# Substitutions in a minibinder against a bacterial thioesterase domain

The binder covered a patch of β-strands and an adjoining loop on a thioesterase domain-containing protein from Pseudomonadota. This surface mixed nonpolar side chains with polar and charged ones, and the 87-residue minibinder lay across it with its second and third helices. All structures and binding effects described here were computed, and none were measured.

Target: MSDTTNDINALLRARLPAGAPLQIPPPCLLDMQGEPVDYVEGQSLAMRFPVLPRYQNPIGHMQGGFIVAALDNTLGPFSYLIAPPSVTTSLNTQYLRPVTQEMPHIVCHARLVERTRTQLFLAGEVRDDAGRVLVMCQAVCQILPQKAG

Starting design: GPMELLREVLLLLGLSASARATLAQIGRNLVEQAVATGDDSQFLDFAKGLAEAVPPEKQAEFRRGMERVLRELREEIRREAARRRRS

Modelled complex:
Amino acid sequence: MSDTTNDINALLRARLPAGAPLQIPPPCLLDMQGEPVDYVEGQSLAMRFPVLPRYQNPIGHMQGGFIVAALDNTLGPFSYLIAPPSVTTSLNTQYLRPVTQEMPHIVCHARLVERTRTQLFLAGEVRDDAGRVLVMCQAVCQILPQKAG
Amino acid sequence: GPMELLREVLLLLGLSASARATLAQIGRNLVEQAVATGDDSQFLDFAKGLAEAVPPEKQAEFRRGMERVLRELREEIRREAARRRRS
């Protein structure tokens, strides 16, 4: 596990609510073999995913639902790093270019667009090794009510 | 329609062109959802959240602009409901 991965997982664990039965990294991220590769505090997170054969549609492209899962597995940890707990209420995706078998990896990027008291507005994108944008997304997260201390 | 008015309102936020484009896309998605479902509650939550980011001196202009956006959205919801009854 890289120093970047260990650092980000440690940051995520430090943000866990007391007594919460949360697994970091979560099982879905482990299944997709996602690996954080860059974090700019408060601004962006990048997560690398291998393009796995078992996620292919009949023509050999990564199925869109699994691409969105990779994006959500990047947006979720990012939201935890920058804000109180939230739930994603909208995630909309535009598929610009296919994710093909010839790509060994994709990199999913999450970044903060705007944060208010009640919401996070996030942008995400999937890039190939050449840095071309393959998929874009926009997310709205509703920040959960915080109990008064 | 409501998207043209929303783009004008987003200029009040003092954000980069990139950030405004992303918020406009979020707004479009929520407008389309509201028209499809007849429920504008998530668009209302979006609008309330954005109000928190508006400078105090622009709050009145933001409120007036967003009221126009909501009026246009609700009219489009009504037109879509009428279209579905006729089909």

## 1. Position 45

The first candidate changed D to N at position 45, in binder helix 3, where D45 grazed target Q119. Once this was introduced, the predicted interaction strengthened. N45 touched Q119 just as lightly, so the contacts did not explain the gain, though removing a negative charge may have helped. This became the current lead.

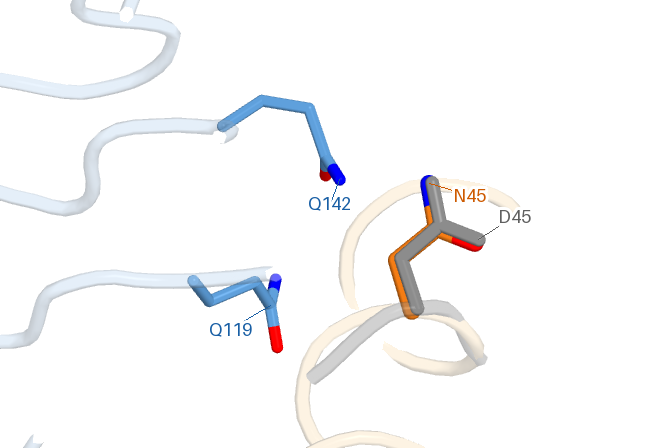
D to N at position 45 beside target Q119 and Q142, with the old side chain gray, the new one orange and target residues blue. These views use one predicted model apiece and draw its polar contacts as dashes; the text goes by what most predictions agree on, which may be fewer bonds.

## 2. Position 22

T to E at position 22 replaced a helix 2 residue resting against target V113. Predicted affinity was essentially preserved. E22 kept that contact and formed a salt bridge with target R111, but binder I26 lost target V140 and binder N29 lost its hydrogen bond to target N92. These changes may have cancelled out, and the current lead stayed.

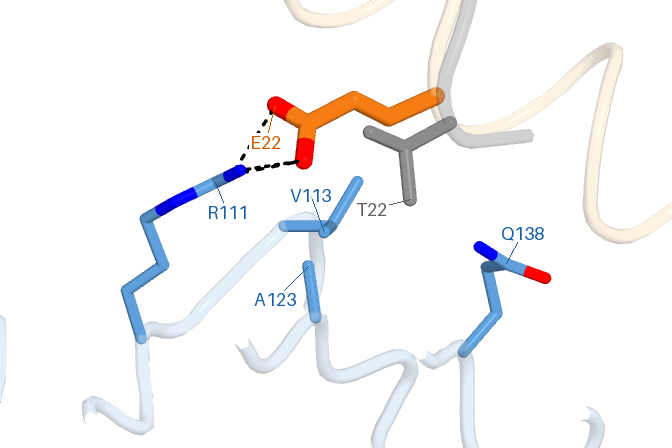
T to E at position 22, with target R111, V113, A123 and Q138.

## 3. Positions 19 and 52

This candidate combined A to P at position 19 with E to D at position 52. A19, in helix 2, brushed target V113. E52, in helix 3, lay against target T116 and R117, with hydrogen bonds to T116 and the R117 backbone and a salt bridge to R117.

The effect on predicted binding was about neutral. P19 still brushed V113, while the shorter D52 kept only the backbone hydrogen bond. The salt bridge thus seemed dispensable, at least alongside P19. Neither substitution was kept.

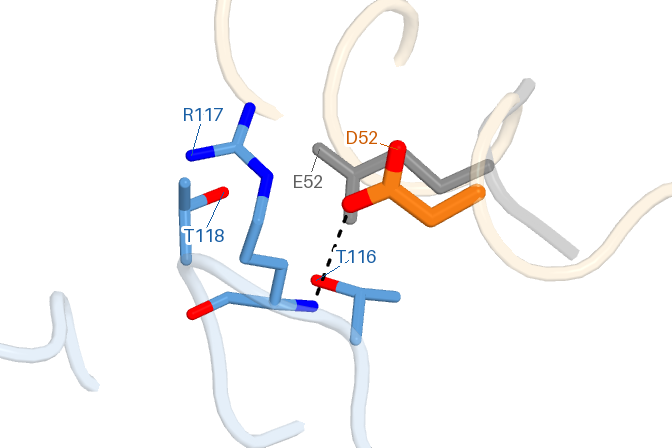
E to D at position 52, with target T116, R117 and T118.

## 4. Position 46

F to H at position 46 altered a helix 3 residue that lay against target F121. The variant was predicted to lose much of its affinity, and no binding arrangement could be modelled reliably. The more polar histidine was probably a poor partner for the F121 ring. It was discarded.

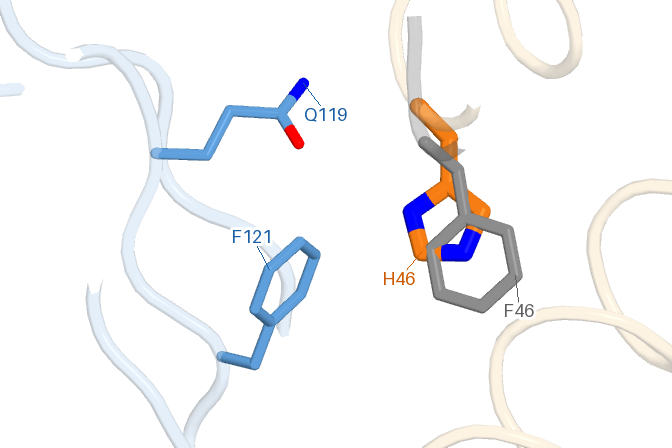
F to H at position 46, with target Q119 and F121.

## 5. Position 19

A to V at position 19 enlarged the side chain that brushed target V113. With valine installed, the design was a far inferior binder in prediction, and its placement was uncertain. Since proline had been tolerated, the problem may have been valine's branching next to the backbone, which could crowd this spot. A19 stayed.

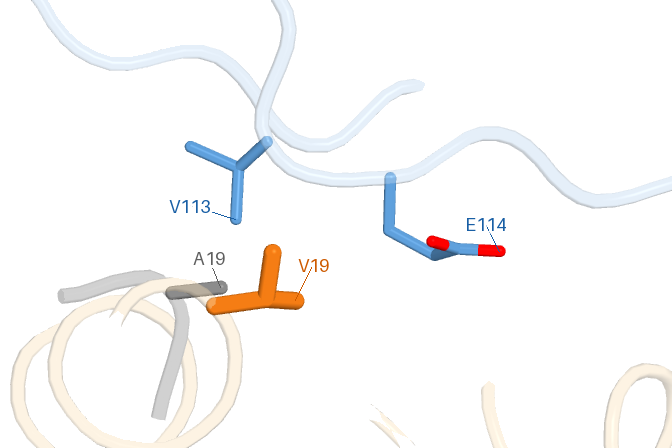
A to V at position 19, with target V113 and E114.

## 6. Positions 30 and 52

L to F at position 30 came with E to I at position 52. L30, in helix 2, made slight contact with target S90, and E52 held the loop at T116 and R117. Under these substitutions, predicted binding was much worse, with no dependable docking. Isoleucine could not supply side-chain hydrogen bonds to the loop, and phenylalanine added bulk, but their effects could not be separated. Both were dropped.

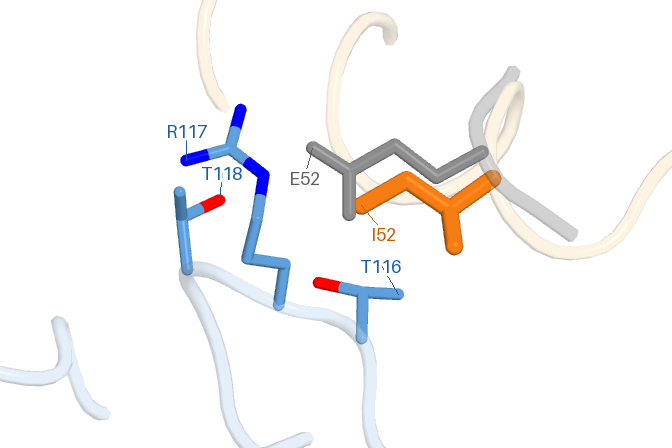
E to I at position 52, with the variant overlaid on the earlier design's pose beside target T116, R117 and T118.

## 7. Positions 19 and 52

A to E at position 19, by target V113, was paired with E to A at position 52, by the target loop. Once both were introduced, the modelled interaction weakened sharply and the binder could not be placed with confidence. As with isoleucine, alanine removed the acidic group that aspartate had preserved. However, position 19 had already proved sensitive, so either change could have been responsible. Neither was retained.

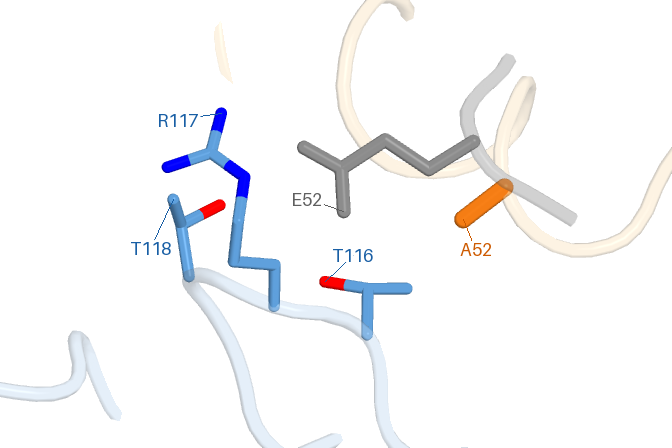
E to A at position 52, with the variant overlaid on the earlier design's pose beside target T116, R117 and T118.

## 8. Position 26

I to F at position 26 changed a helix 2 residue nestled among target F121, Q138 and V140. Predicted affinity fell steeply, and no trustworthy complex emerged. The rigid ring was probably too large for a space that suited isoleucine. The current lead kept I26.

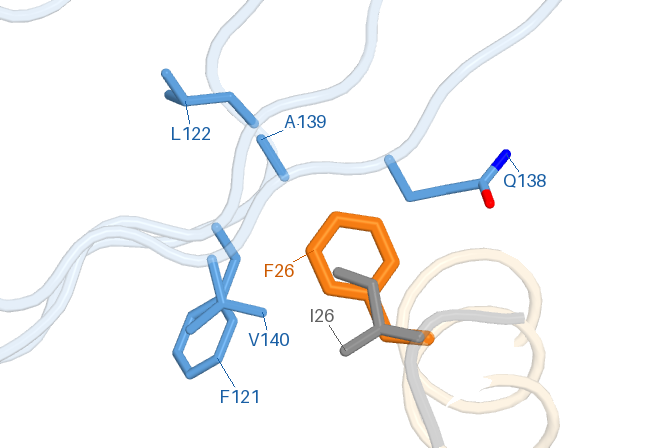
I to F at position 26, with target F121, Q138 and V140.

## 9. Position 25

Q to M at position 25 replaced a helix 2 residue lying against target Q138. The computed effect on binding was roughly neutral. M25 kept Q138 and reached target Q94 and M136, and binder T22 also met Q138, but binder N29 lost a hydrogen bond to Q138. Wider packing may have been offset by that loss. The substitution was not adopted.

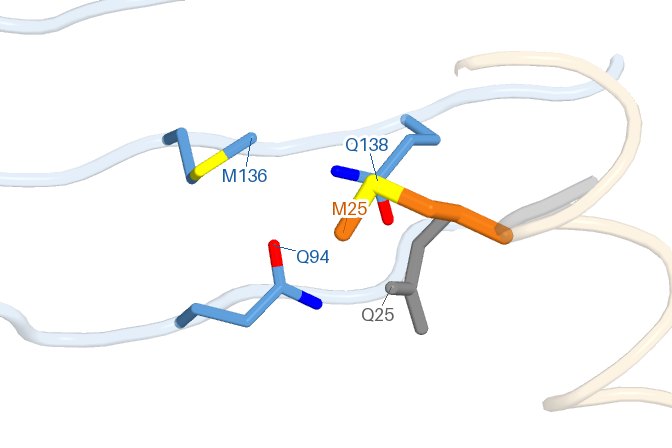
Q to M at position 25, with target Q94, M136 and Q138.

## 10. Positions 22 and 53

T to E at position 22 returned, now with A to E at position 53. T22 rested against target V113, and A53, in helix 3, skimmed target E114. The variant was predicted to gain affinity.

E22 again bridged to R111 and touched V113, while E53 settled against target T116 despite the nearby like charge of E114. Binder Q42 gained a hydrogen bond to target T89. The I26 contact with V140 was lost, as were the hydrogen bonds from N29 to N92 and from E52 to T116. Because E22 alone had been neutral, the gain probably depended on E53, by itself or through the pairing. Both entered the current lead.

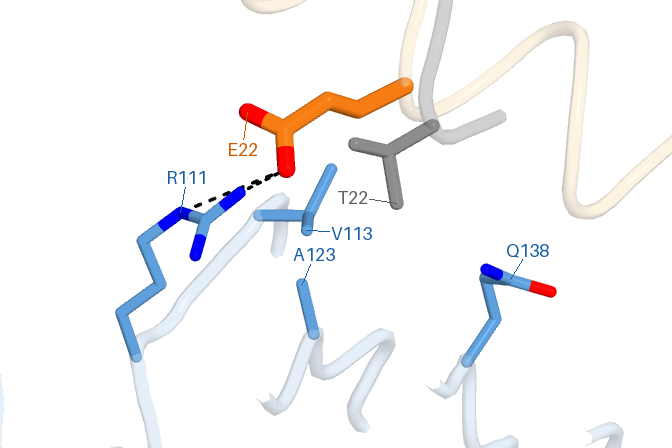
T to E at position 22, with target R111, V113, A123 and Q138.

## 11. Positions 22 and 45

E to M at position 22 accompanied N to L at position 45. E22 engaged target R111 and V113, while N45 lightly touched target Q119 and Q142. With these installed, the design was expected to be a far inferior binder, and its position on the target was unresolved. Methionine could not form the salt bridge, although threonine had managed without it, and leucine put a nonpolar group beside polar amides. Either could have contributed, and both were rejected.

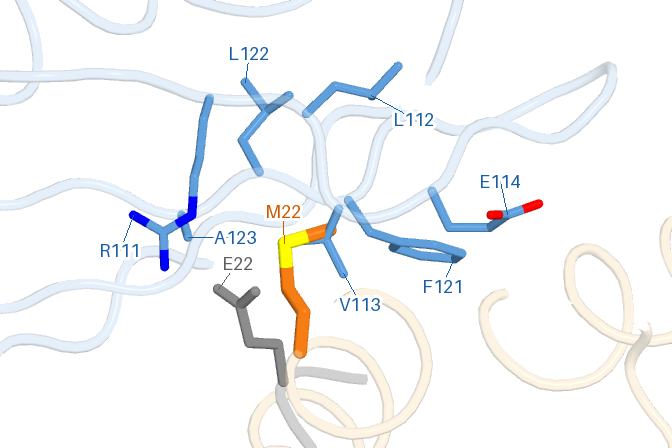
E to M at position 22, with the variant overlaid on the earlier design's pose beside target R111, V113 and F121.

## 12. Position 46

F to M at position 46 revisited the contact with target F121. Under this substitution, predicted binding was better. M46 still lay against F121, although binder L50 lost its contact with that ring. Taken with the histidine result, this suggested that the site needed nonpolar character more than aromaticity, and that a flexible chain fitted more easily. M46 was carried forward.

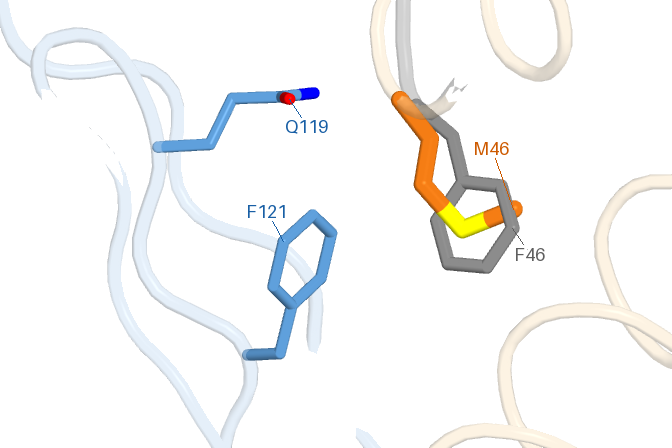
F to M at position 46, with target Q119 and F121.

## 13. Positions 13 and 49

L to M at position 13 was combined with G to S at position 49. L13, in helix 1, had no persistent target contact, and G49, in helix 3, only grazed target T116. Once they were introduced, the predicted interaction strengthened.

M13 reached target E114, and S49 fitted against target T116 and Q119, hydrogen bonding to both. Binder L23 gained contact with V113, and L50 returned to F121. The small hydroxyl plausibly suited this polar loop edge, but neither substitution was tested alone. Both joined the current lead.

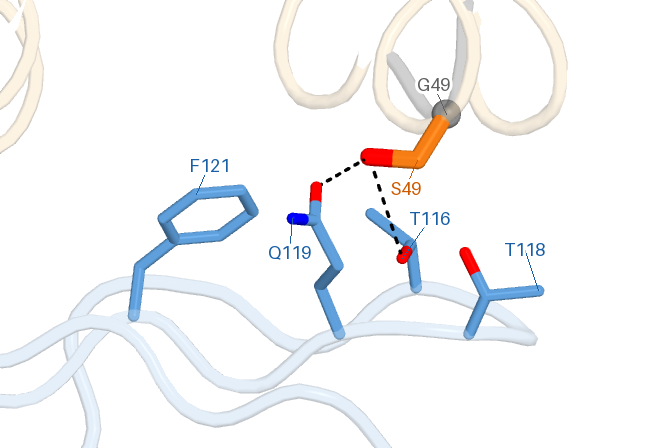
G to S at position 49, with target T116, T118, Q119 and F121.

## 14. Position 71

R to E at position 71 reversed a charge in helix 4, where R71 made no lasting contact with the target. Predicted affinity was about the same. E71 also stayed clear of the target, which probably explained the indifference. The current lead was unchanged.

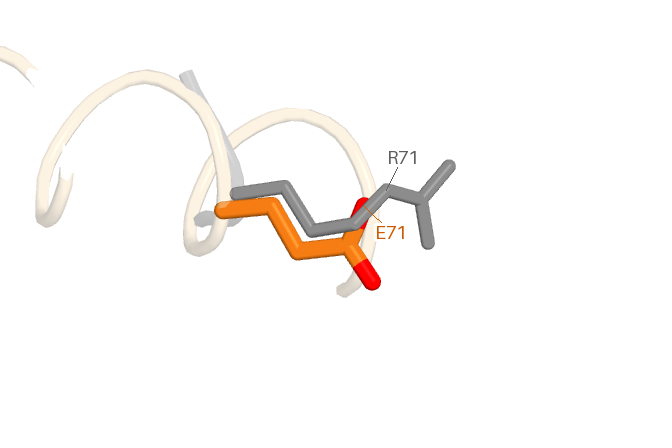
R to E at position 71, with no target residue close enough to be drawn.

## 15. Position 26

I to E at position 26 put a charge where isoleucine lay against target F121 and Q138. The effect on modelled binding was strongly detrimental. The binder adopted a different pose, in which E26 formed a salt bridge with target R15. Burying a carboxylate against F121 was probably too costly. With the phenylalanine result, this suggested that both shape and nonpolar character mattered, and I26 was retained.

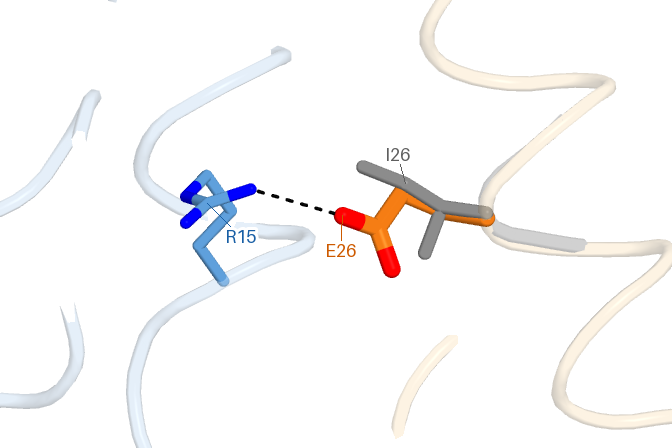
I to E at position 26, with the old binder overlaid on the new pose beside target R15.

## 16. Position 29

N to R at position 29 replaced a helix 2 residue that touched target N92 and hydrogen bonded to target Q138. The variant was predicted to lose a great deal of affinity. R29 held no stable target contact, suggesting that the long, charged chain could not fit where the compact amide had. It was discarded.

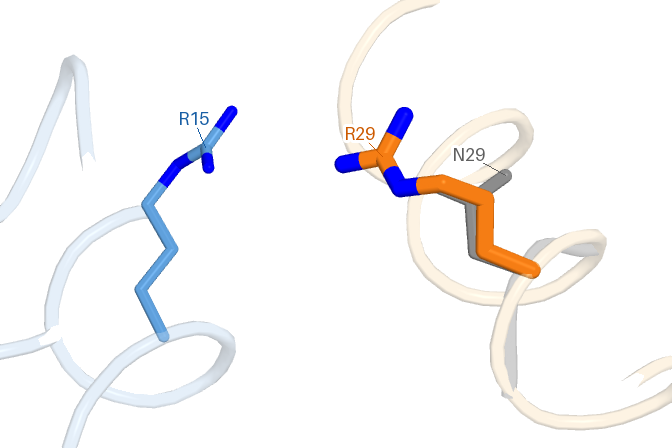
N to R at position 29, with the old binder overlaid on the new pose beside target R15.

## The final design and what this target wants

Candidate 13 was the best design, carrying M13, E22, N45, M46, S49 and E53. It was predicted to bind far better than the starting design, with a confidently modelled interface.

Final design: GPMELLREVLLLMGLSASARAELAQIGRNLVEQAVATGDDSQFLNMAKSLAEEVPPEKQAEFRRGMERVLRELREEIRREAARRRRS

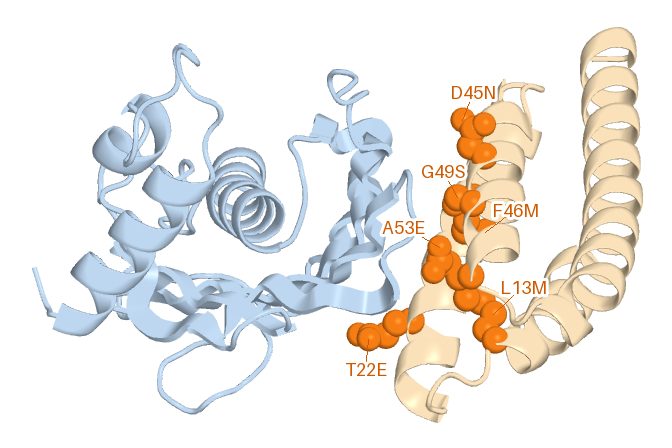
The final complex, with the target pale blue, the binder pale orange and side chains that differ from the start as orange spheres.

The predictions favored a nonpolar center around target F121, formed by binder L23, I26, M46 and L50. Position 26 preferred isoleucine to a ring or a charge, and position 46 did best with flexible methionine.

Around that center, they favored compact polar residues: N29 by target N92 and Q138, N45 near Q119, and S49 bonding to T116 and Q119. Binder E22 and E52 paired with target R111 and R117, although neither salt bridge was shown to be essential. E53 against T116 was favored together with E22, and M13 against E114 together with S49. Positions 25 and 71 tolerated the changes tried.

The predictions argued against valine at 19, phenylalanine or glutamate at 26, arginine at 29 and histidine at 46. Nonpolar replacements at 22, 45 and 52 also warranted caution, though they were tested only in pairs.